Researcher: A tryptophan, with arginines nearby, marks the site on this winged helix-turn-helix domain-containing protein from Pseudomonadota.

The target is: MGNSKQSKCYNISLTAQRSRILSWLSEGKTLTTFQARNKLEIMHPSGRVLELRQRGWNIKTDWTTELSPEGVAHRVAKYFLAGGRNDA

The starting antibody Fv is: VH: QVQLQQSGPELEKPGASVKISCKASGYTLTNAKINWVKQSHGKSLEWIGLISLSSGDTSYNQKFRGKATLTVDKSSSTAYMDLLSLTSEDSAVYFCARTYKYLQVFNYWGSGTPVTVSS VL: DIELTQSPAIMSASPGEKVTMTCSASSSVKSIHWYQQKSGTSPKRWIYDTDLLSSGVPGRFSGSGSGNSYSLTISSVEAEDDATYYCQQYHNNLWTFGSGTKVEIK

Structure prediction before any mutation:
């Protein structure tokens, strides 16, 4: 009973993670690594994006810089769809 | 959250025309396209055509050219479909559905508008 | 135009059974989308791009296939899975749908 909510669907299926990314991006939104972790519960979005690209999705990466609370600059990825599923 | 609200049921006589509506609401949406789909008595779904809410550009299934005309009121984000010269074969439930910009699948559907054509 | 043939048209299953339905395309397609429609309601996007589950779709559902042969599988059916499932494809500015597989849970 005490563990009923910790191992739920949010963090396990790679297929579900790819689906959440594609749904987000297909609305015309960009997705940063931070948003992927905090809003979509995807810890390693770059791997999921690579898999979607390999399936023909035209996802591009812009890079931006964020400051940590300690003032250290970090480069973070920002993903967006630049076109539909490209068939080659 | 995206919602597609369709107009209510229609009962018409053969030879008449009917205009049904699909109002899009919710946050998203630049370049949304509203698709129309016909379903006759639990038969397979048939795509009729689409219209861009932003540009008014249309694309039709050739089977429905001359039967259906798609228009949009951009200020209210409402798509319309006119069905012309109704026959009993036009009796069906008509759905509107939205595609994503780059994902060619219908991600949101309206509740459907039943159209009955009776003699 | 690419025709989609779904099989079977109707099937019955008991809770806990594994069910599989197929969608065959007349020509090769890049992917297939699946919709669930319960009686008297609108279709819902269920599985898209062959194997991606829509939000809220239980993990017992899966999709697979390539070319002109695709399937939807329910590993252990539940009463709420009673519905008609339609496949769909997009090619050359035209969407086409299969005729549906009606799943009746006994």
């Amino acid at each position: 009973m005490g563990n009923s909510k910790q191992s739920k669907c949010y963090n396990i299926s790679l297929t579900a993670q790819r689906s959440r990314i594609l749904s987000w991006l297909s609305e015309g939104k960009t997705l940063t690594t931070f948003q992927a972790r905090n809003k979509l519960e995807i810890m390693h979005p770059s791997g999921r994006v690579l898999e979607l690209r390999q399936r023909g999705w035209n996802i591009k990466t812009d890079w931006t810089t964020e400051l940590s609370p300690e003032g250290v600059a970090h480069r973070v990825a920002k993903y967006f769809l630049a076109g539909g599923r490209n068939d080659a | 959250q995206v919602q597609l609200q369709q107009s209510g049921p229609e009962l018409e006589k053969p030879g008449a025309s009917v205009k049904i509506s699909c109002k899009a609401s919710g946050y998203t949406l630049t370049n949304a396209k509203i698709n129309w789909v016909k379903q006759s008595h639990g038969k397979s779904l048939e795509w009729i055509g689409l219209i861009s809410l932003s540009s008014g550009d249309t694309s039709y299934n050739q089977k429905f050219r001359g039967k259906a005309t798609l228009t949009v009121d951009k200020s209210s984000s409402t798509a319309y479909m006119d069905l012309l010269s109704l026959t009993s074969e036009d009796s069906a439930v008509y759905f509107c559905a939205r595609t994503y910009k780059y994902l060619q699948v219908f991600n949101y559907w309206g509740s459907g508008t039943p159209v009955t054509v009776s003699s | 135009d690419i025709e989609l043939t779904q099989s079977p048209a109707i099937m019955s299953a008991s809770p806990g059974e594994k069910v599989t339905m197929t969608c065959s395309a007349s020509s090769s397609v890049k992917s297939i989308h699946w919709y669930q429609q319960k009686s008297g309601t609108s279709p819902k996007r269920w599985i898209y791009d062959t194997d991606l589950l829509s939000s809220g779709v239980p993990g017992r559902f899966s999709g697979s296939g390539s070319g002109n042969s695709y399937s939807l599988t329910i590993s252990s059916v539940e009463a709420e899975d009673d519905a008609t499932y339609y496949c769909q494809q997009y090619h050359n500015n035209l969407w086409t749908f299969g005729s549906g597989t009606k799943v009746e849970i006994k």

How do they meet?

Modeller: Every structure and binding verdict here is computed, not measured. Numbering runs sequentially along each chain, and residues without VH or VL are the target's. VH Leu103 and VL Asp49 lie against that tryptophan, Trp57. CDR-H3 covers Ser26 and Glu27, while CDR-L2 faces Ser19, Arg55 and Arg85. The best design so far is our template.

Researcher: True or false: VH p.Arg98Lys would favor binding.

Modeller: True, as predicted, so it enters the template. Lysine keeps this CDR-H3 position's salt bridge to Glu27. VH Tyr100 gains a hydrogen bond to Ser23 and VH Lys101 a backbone bond to Ser26, though VH Tyr102 leaves Ala82. The smaller cation may let the loop settle closer.

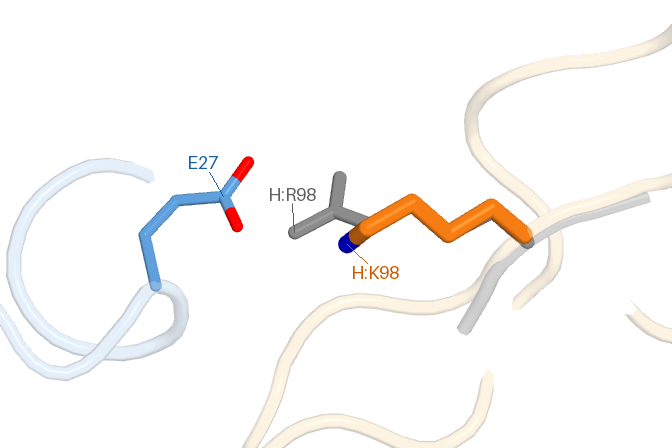
VH p.Arg98Lys beside Glu27, with the old side chain gray, the new one orange and target residues blue. Only one of the repeated predictions is pictured each time, with dashes for its possible hydrogen bonds; the text follows the consensus of the predictions, so the two can differ.

Researcher: Do VH p.Tyr102Arg, VH p.Tyr108Ile and VL p.Lys30Gln together make the association less stable?

Modeller: Yes, much less in the prediction, with no reliable placement. In the template, VH Tyr102 lies across Ser26, Gly28, Leu81, Gly83 and Gly84, whereas VH Tyr108 grazes Glu27 and VL Lys30 meets Asn86. Losing that broad ring contact is a plausible cause, but it isn't isolated.

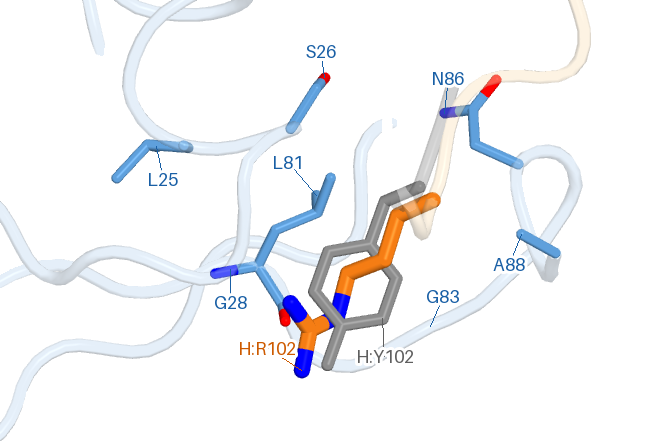
VH p.Tyr102Arg with Ser26, Gly28, Leu81 and Gly83.

Researcher: VL p.Leu52Met: keep or toss?

Modeller: Either, since predicted binding hardly moves; the template stays. This CDR-L2 leucine touches Ser19. Flexible methionine also reaches Leu22 and Arg55, but VH Leu103 loses Leu22, so the changes may cancel.

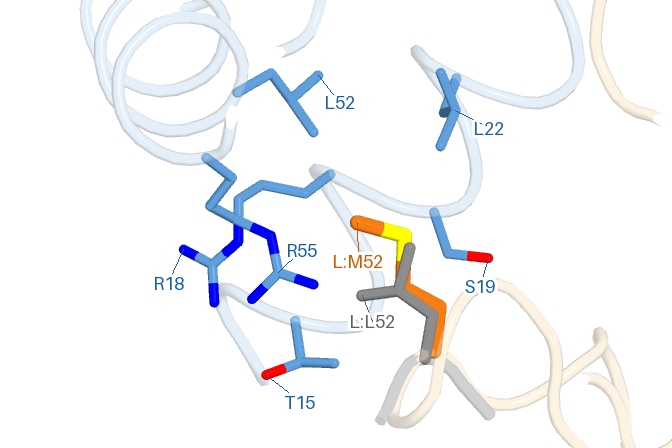
VL p.Leu52Met with Ser19, Leu22 and Arg55.

Researcher: Would VH p.Tyr108Trp with VL p.Ser31Phe count as affinity maturation?

Modeller: No, predicted affinity erodes sharply, and the pose becomes uncertain. The original residues only brush Glu27 and Arg85, respectively. Larger rings may crowd these margins, though either replacement could be responsible.

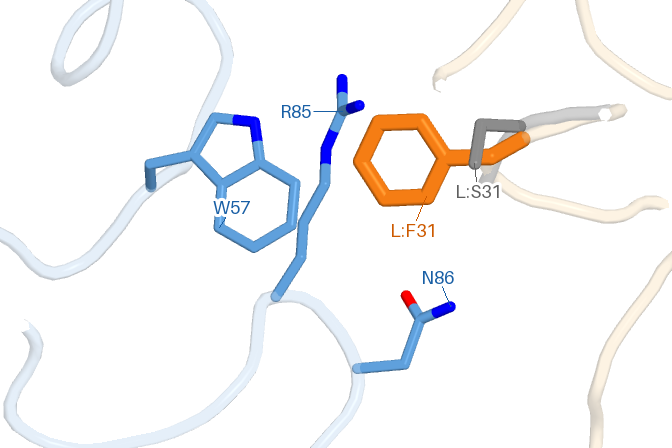
VL p.Ser31Phe, laid onto the template's pose, near Trp57, Arg85 and Asn86.

Researcher: Is VH p.Asn107Asp likely to strengthen binding?

Modeller: No, it is predicted to weaken it. The CDR-H3 asparagine skims Glu27, while aspartate holds no lasting contact. The VH Lys98 salt bridge disappears, as do VH Tyr100's contacts with Ser23. A negative charge beside Glu27 probably repels it.

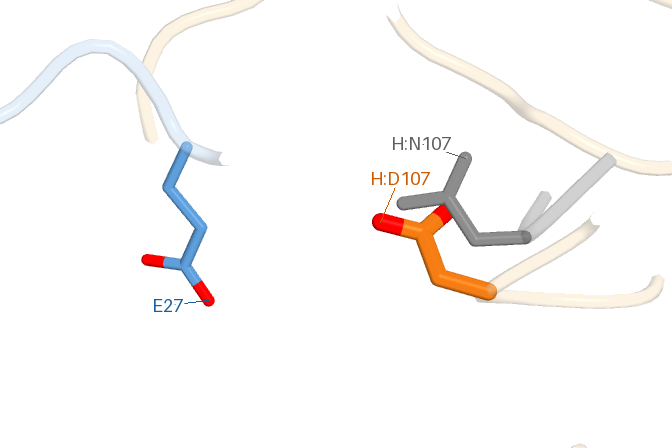
VH p.Asn107Asp near Glu27.

Researcher: Is the VH p.Tyr102Trp variant tighter or looser than the template?

Modeller: Looser, computationally. Tryptophan retains the backbone bond to Ser26 and most of tyrosine's packing, but loses Gly28, and VH Leu103 comes off Leu22. This shallow, glycine-rich surface seems to fit the smaller ring better.

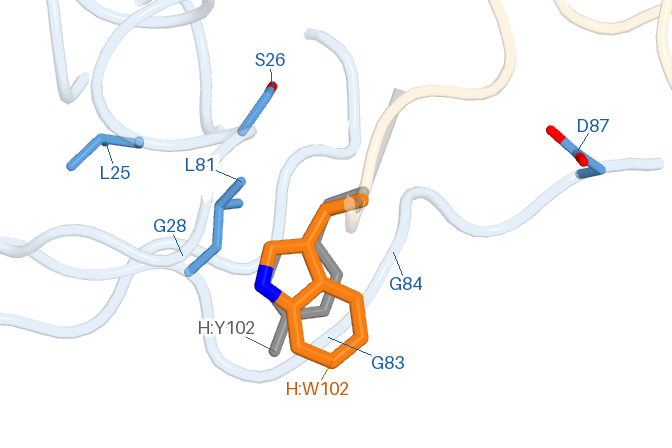
VH p.Tyr102Trp with Ser26, Gly28, Leu81, Gly83 and Gly84.

Researcher: True or false: combining VH p.Asn31Ser, VL p.Lys30Thr and VL p.Tyr48Asp would favor binding.

Modeller: True in the model, and all three carry forward. In CDR-L1, VL Thr30 trades lysine's contact with Asn86 for hydrogen bonds to Asp87 and, through its backbone, Arg85. VL Leu52 gains Arg18 and Arg55, while VH Leu103 leaves Ser26. In the framework, VL Asp48 gives up tyrosine's hydrogen bonds to Ser19 and Ser23. VH position 31 stays clear of the target. Threonine's bonds might outweigh the losses, but the credit cannot be divided.

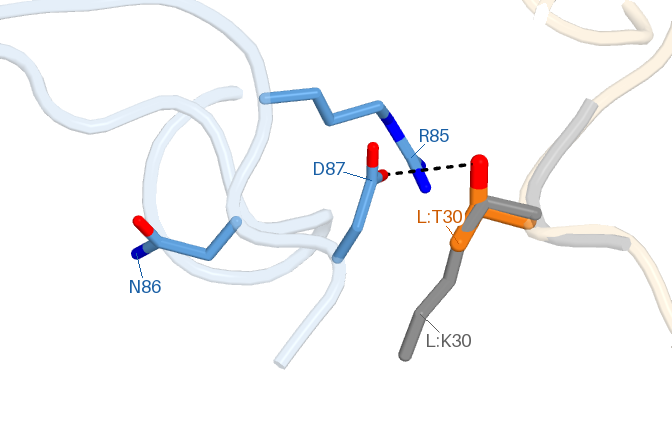
VL p.Lys30Thr with Arg85, Asn86 and Asp87.

Researcher: Do VH p.Phe106Leu, VL p.Ser31Ala and VL p.Ser54Asp destabilize the association?

Modeller: Yes, severely by prediction, leaving no trustworthy pose. VH Phe106 has no persistent target contact, and the serines merely graze Arg85 and Ser19, respectively. Contacts don't explain this; the phenylalanine might support CDR-H3 from within.

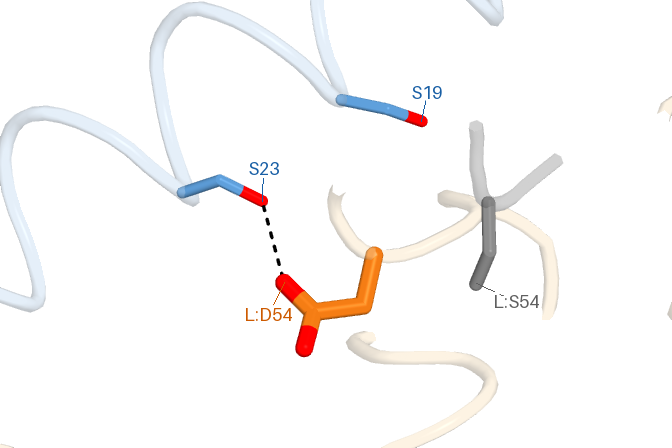
VL p.Ser54Asp near Ser19 and Ser23.

Researcher: Keep or toss VH p.Leu53Pro?

Modeller: Either; modelled binding is about the same, and the template retains leucine. Neither residue engages the target from this CDR-H2 position, which probably explains the tolerance.

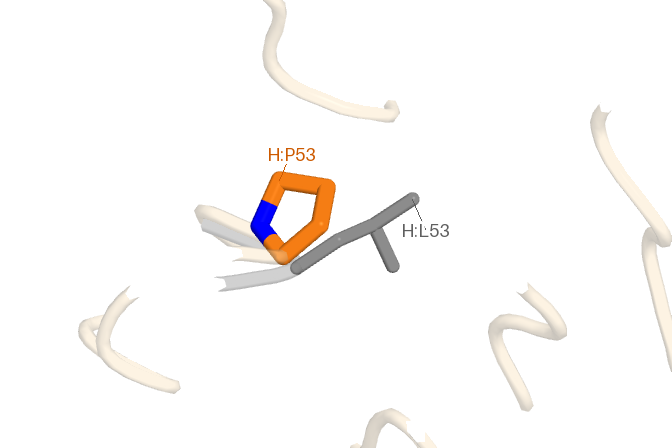
VH p.Leu53Pro, with no target residue near enough to draw.

Researcher: Would VL p.Asp49Leu mature affinity?

Modeller: No, computed affinity falls steeply, and no dependable pose emerges. This CDR-L2 aspartate forms salt bridges with Arg55 and Arg85 and a hydrogen bond with Trp57. Leucine is similar in shape but lacks the carboxylate, which suggests that charge and hydrogen bonding matter more here than hydrophobic contact.

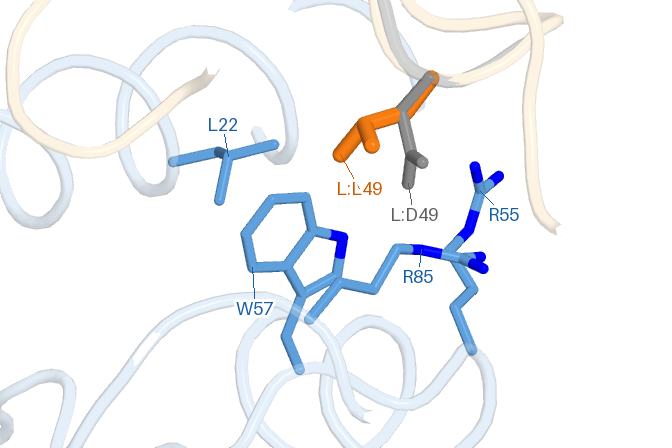
VL p.Asp49Leu, laid onto the template's pose, among Leu22, Arg55, Trp57 and Arg85.

Researcher: Are VL p.Asp51Trp and VL p.Leu53Gly likely to strengthen binding?

Modeller: No, the pair is expected to weaken it greatly, and the complex cannot be placed with confidence. VL Asp51 pairs with Arg55, which tryptophan cannot do by charge. VL Leu53 bonds to Ser19 through its backbone; glycine could too, but may loosen CDR-L2. Their effects aren't separable.

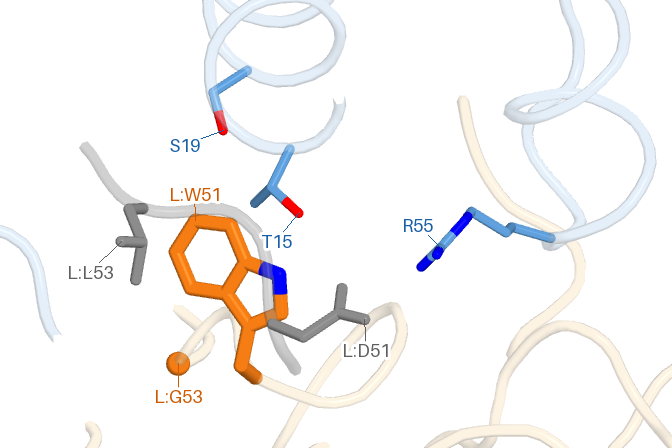
VL p.Asp51Trp and VL p.Leu53Gly near Thr15, Ser19 and Arg55.

Researcher: With VH p.Tyr102Ile, VL p.Asp49Ser and VL p.Leu52Phe, is the variant tighter or looser?

Modeller: Far looser in the prediction, without a credible pose. It removes the ring over Leu81 and the carboxylate between the arginines, and adds bulk beside Arg18, Ser19 and Arg55. That fits the earlier results at VH 102 and VL 49 without singling out either.

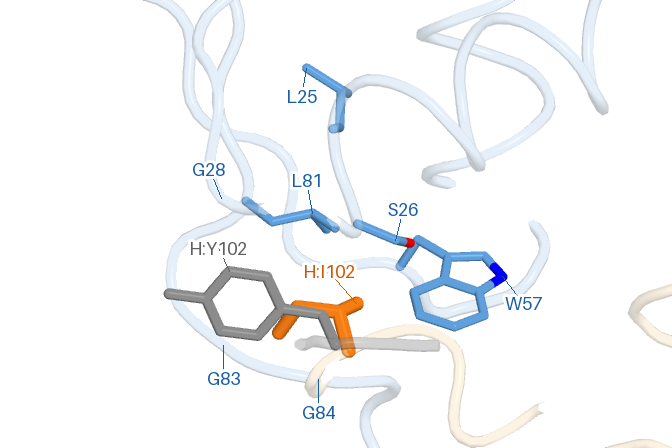
VH p.Tyr102Ile, laid onto the template's pose, with Ser26, Gly28, Leu81, Gly83 and Gly84.

Researcher: True or false: VH p.Tyr100Phe with VL p.Asp48Gln would favor binding.

Modeller: True, as modelled, and both join the template. Phenylalanine loses tyrosine's hydrogen bond to Ser23 but still rests on Ser23, Ser26 and Glu27. Where aspartate scarcely reached, the longer glutamine hydrogen-bonds to Ser19 and Ser23, as the original tyrosine did. That may drive the gain, though neither replacement appears alone.

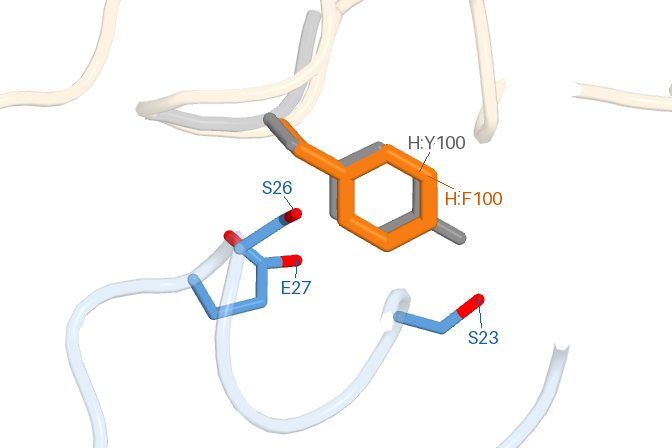
VH p.Tyr100Phe against Ser23, Ser26 and Glu27.

Researcher: Do VH p.Phe100Leu and VH p.Asn107Lys make the association less stable?

Modeller: Yes, predicted stability drops. Leucine keeps Ser26 and Glu27 but misses Ser23. VH Lys107 replaces asparagine's hydrogen bond to Glu27 with a salt bridge, and VH Tyr108 also bonds there. However, VH Lys98 and VH Lys101 lose Glu27, and VL Leu52 loses Arg55. The new lysine may simply displace an existing partner.

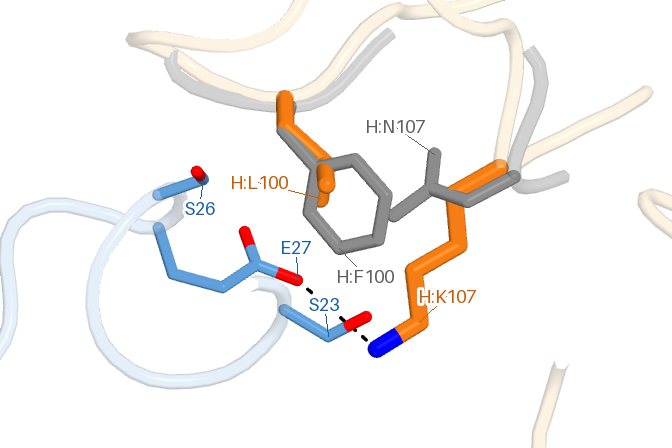
VH p.Phe100Leu and VH p.Asn107Lys with Ser23, Ser26 and Glu27.

Researcher: VH p.Leu103Gly, VL p.Leu53Met and VL p.Ser55Arg: keep or toss?

Modeller: Toss; predicted binding is much worse, with no convincing pose. Glycine removes the side chain covering Leu22 and Trp57. Methionine alters the residue whose backbone holds Ser19, and arginine puts positive charge near Arg20, which serine only skirted. Any of these could contribute.

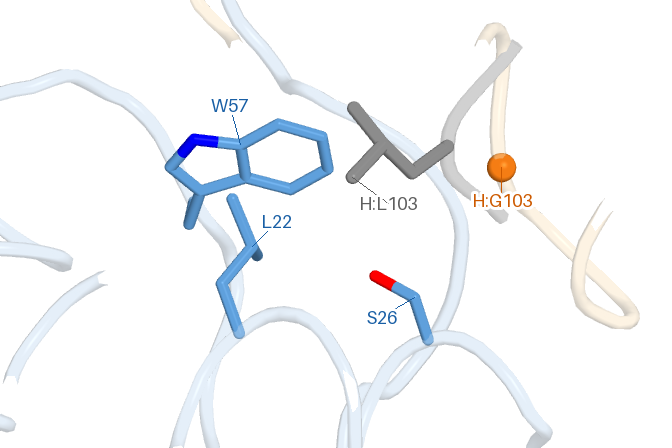
VH p.Leu103Gly, laid onto the template's pose, near Leu22, Ser26 and Trp57.

Researcher: Which design comes out best?

Modeller: The template carrying VH p.Asn31Ser, VH p.Arg98Lys, VH p.Tyr100Phe, VL p.Lys30Thr and VL p.Tyr48Gln. Its predicted binding is far better than the start's, with moderate confidence in the interface.

Its sequences are: VH: QVQLQQSGPELEKPGASVKISCKASGYTLTSAKINWVKQSHGKSLEWIGLISLSSGDTSYNQKFRGKATLTVDKSSSTAYMDLLSLTSEDSAVYFCAKTFKYLQVFNYWGSGTPVTVSS VL: DIELTQSPAIMSASPGEKVTMTCSASSSVTSIHWYQQKSGTSPKRWIQDTDLLSSGVPGRFSGSGSGNSYSLTISSVEAEDDATYYCQQYHNNLWTFGSGTKVEIK

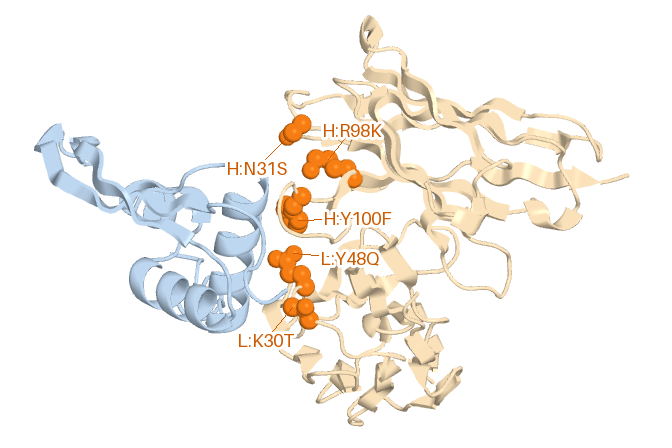
The final complex, target pale blue and binder pale orange, with side chains that differ from the start as orange spheres.

Researcher: What does this target want from a binder?

Modeller: The predictions favor acids facing its arginines: VL Asp49 by Arg85 and Trp57, and VL Asp51 by Arg55. Glu27 suits lysine at VH 98 with neutral asparagine at VH 107. Tyrosine at VH 102 fits over Leu81 and the glycines. With less isolated evidence, they favor a ring at VH 100, leucine at VH 103 against Leu22 and Trp57, glutamine at VL 48 reaching Ser19 and Ser23, and threonine at VL 30. Avoid removing the VL 49 carboxylate, enlarging the VH 102 ring or putting an acid beside Glu27, and be wary of added bulk at the margins.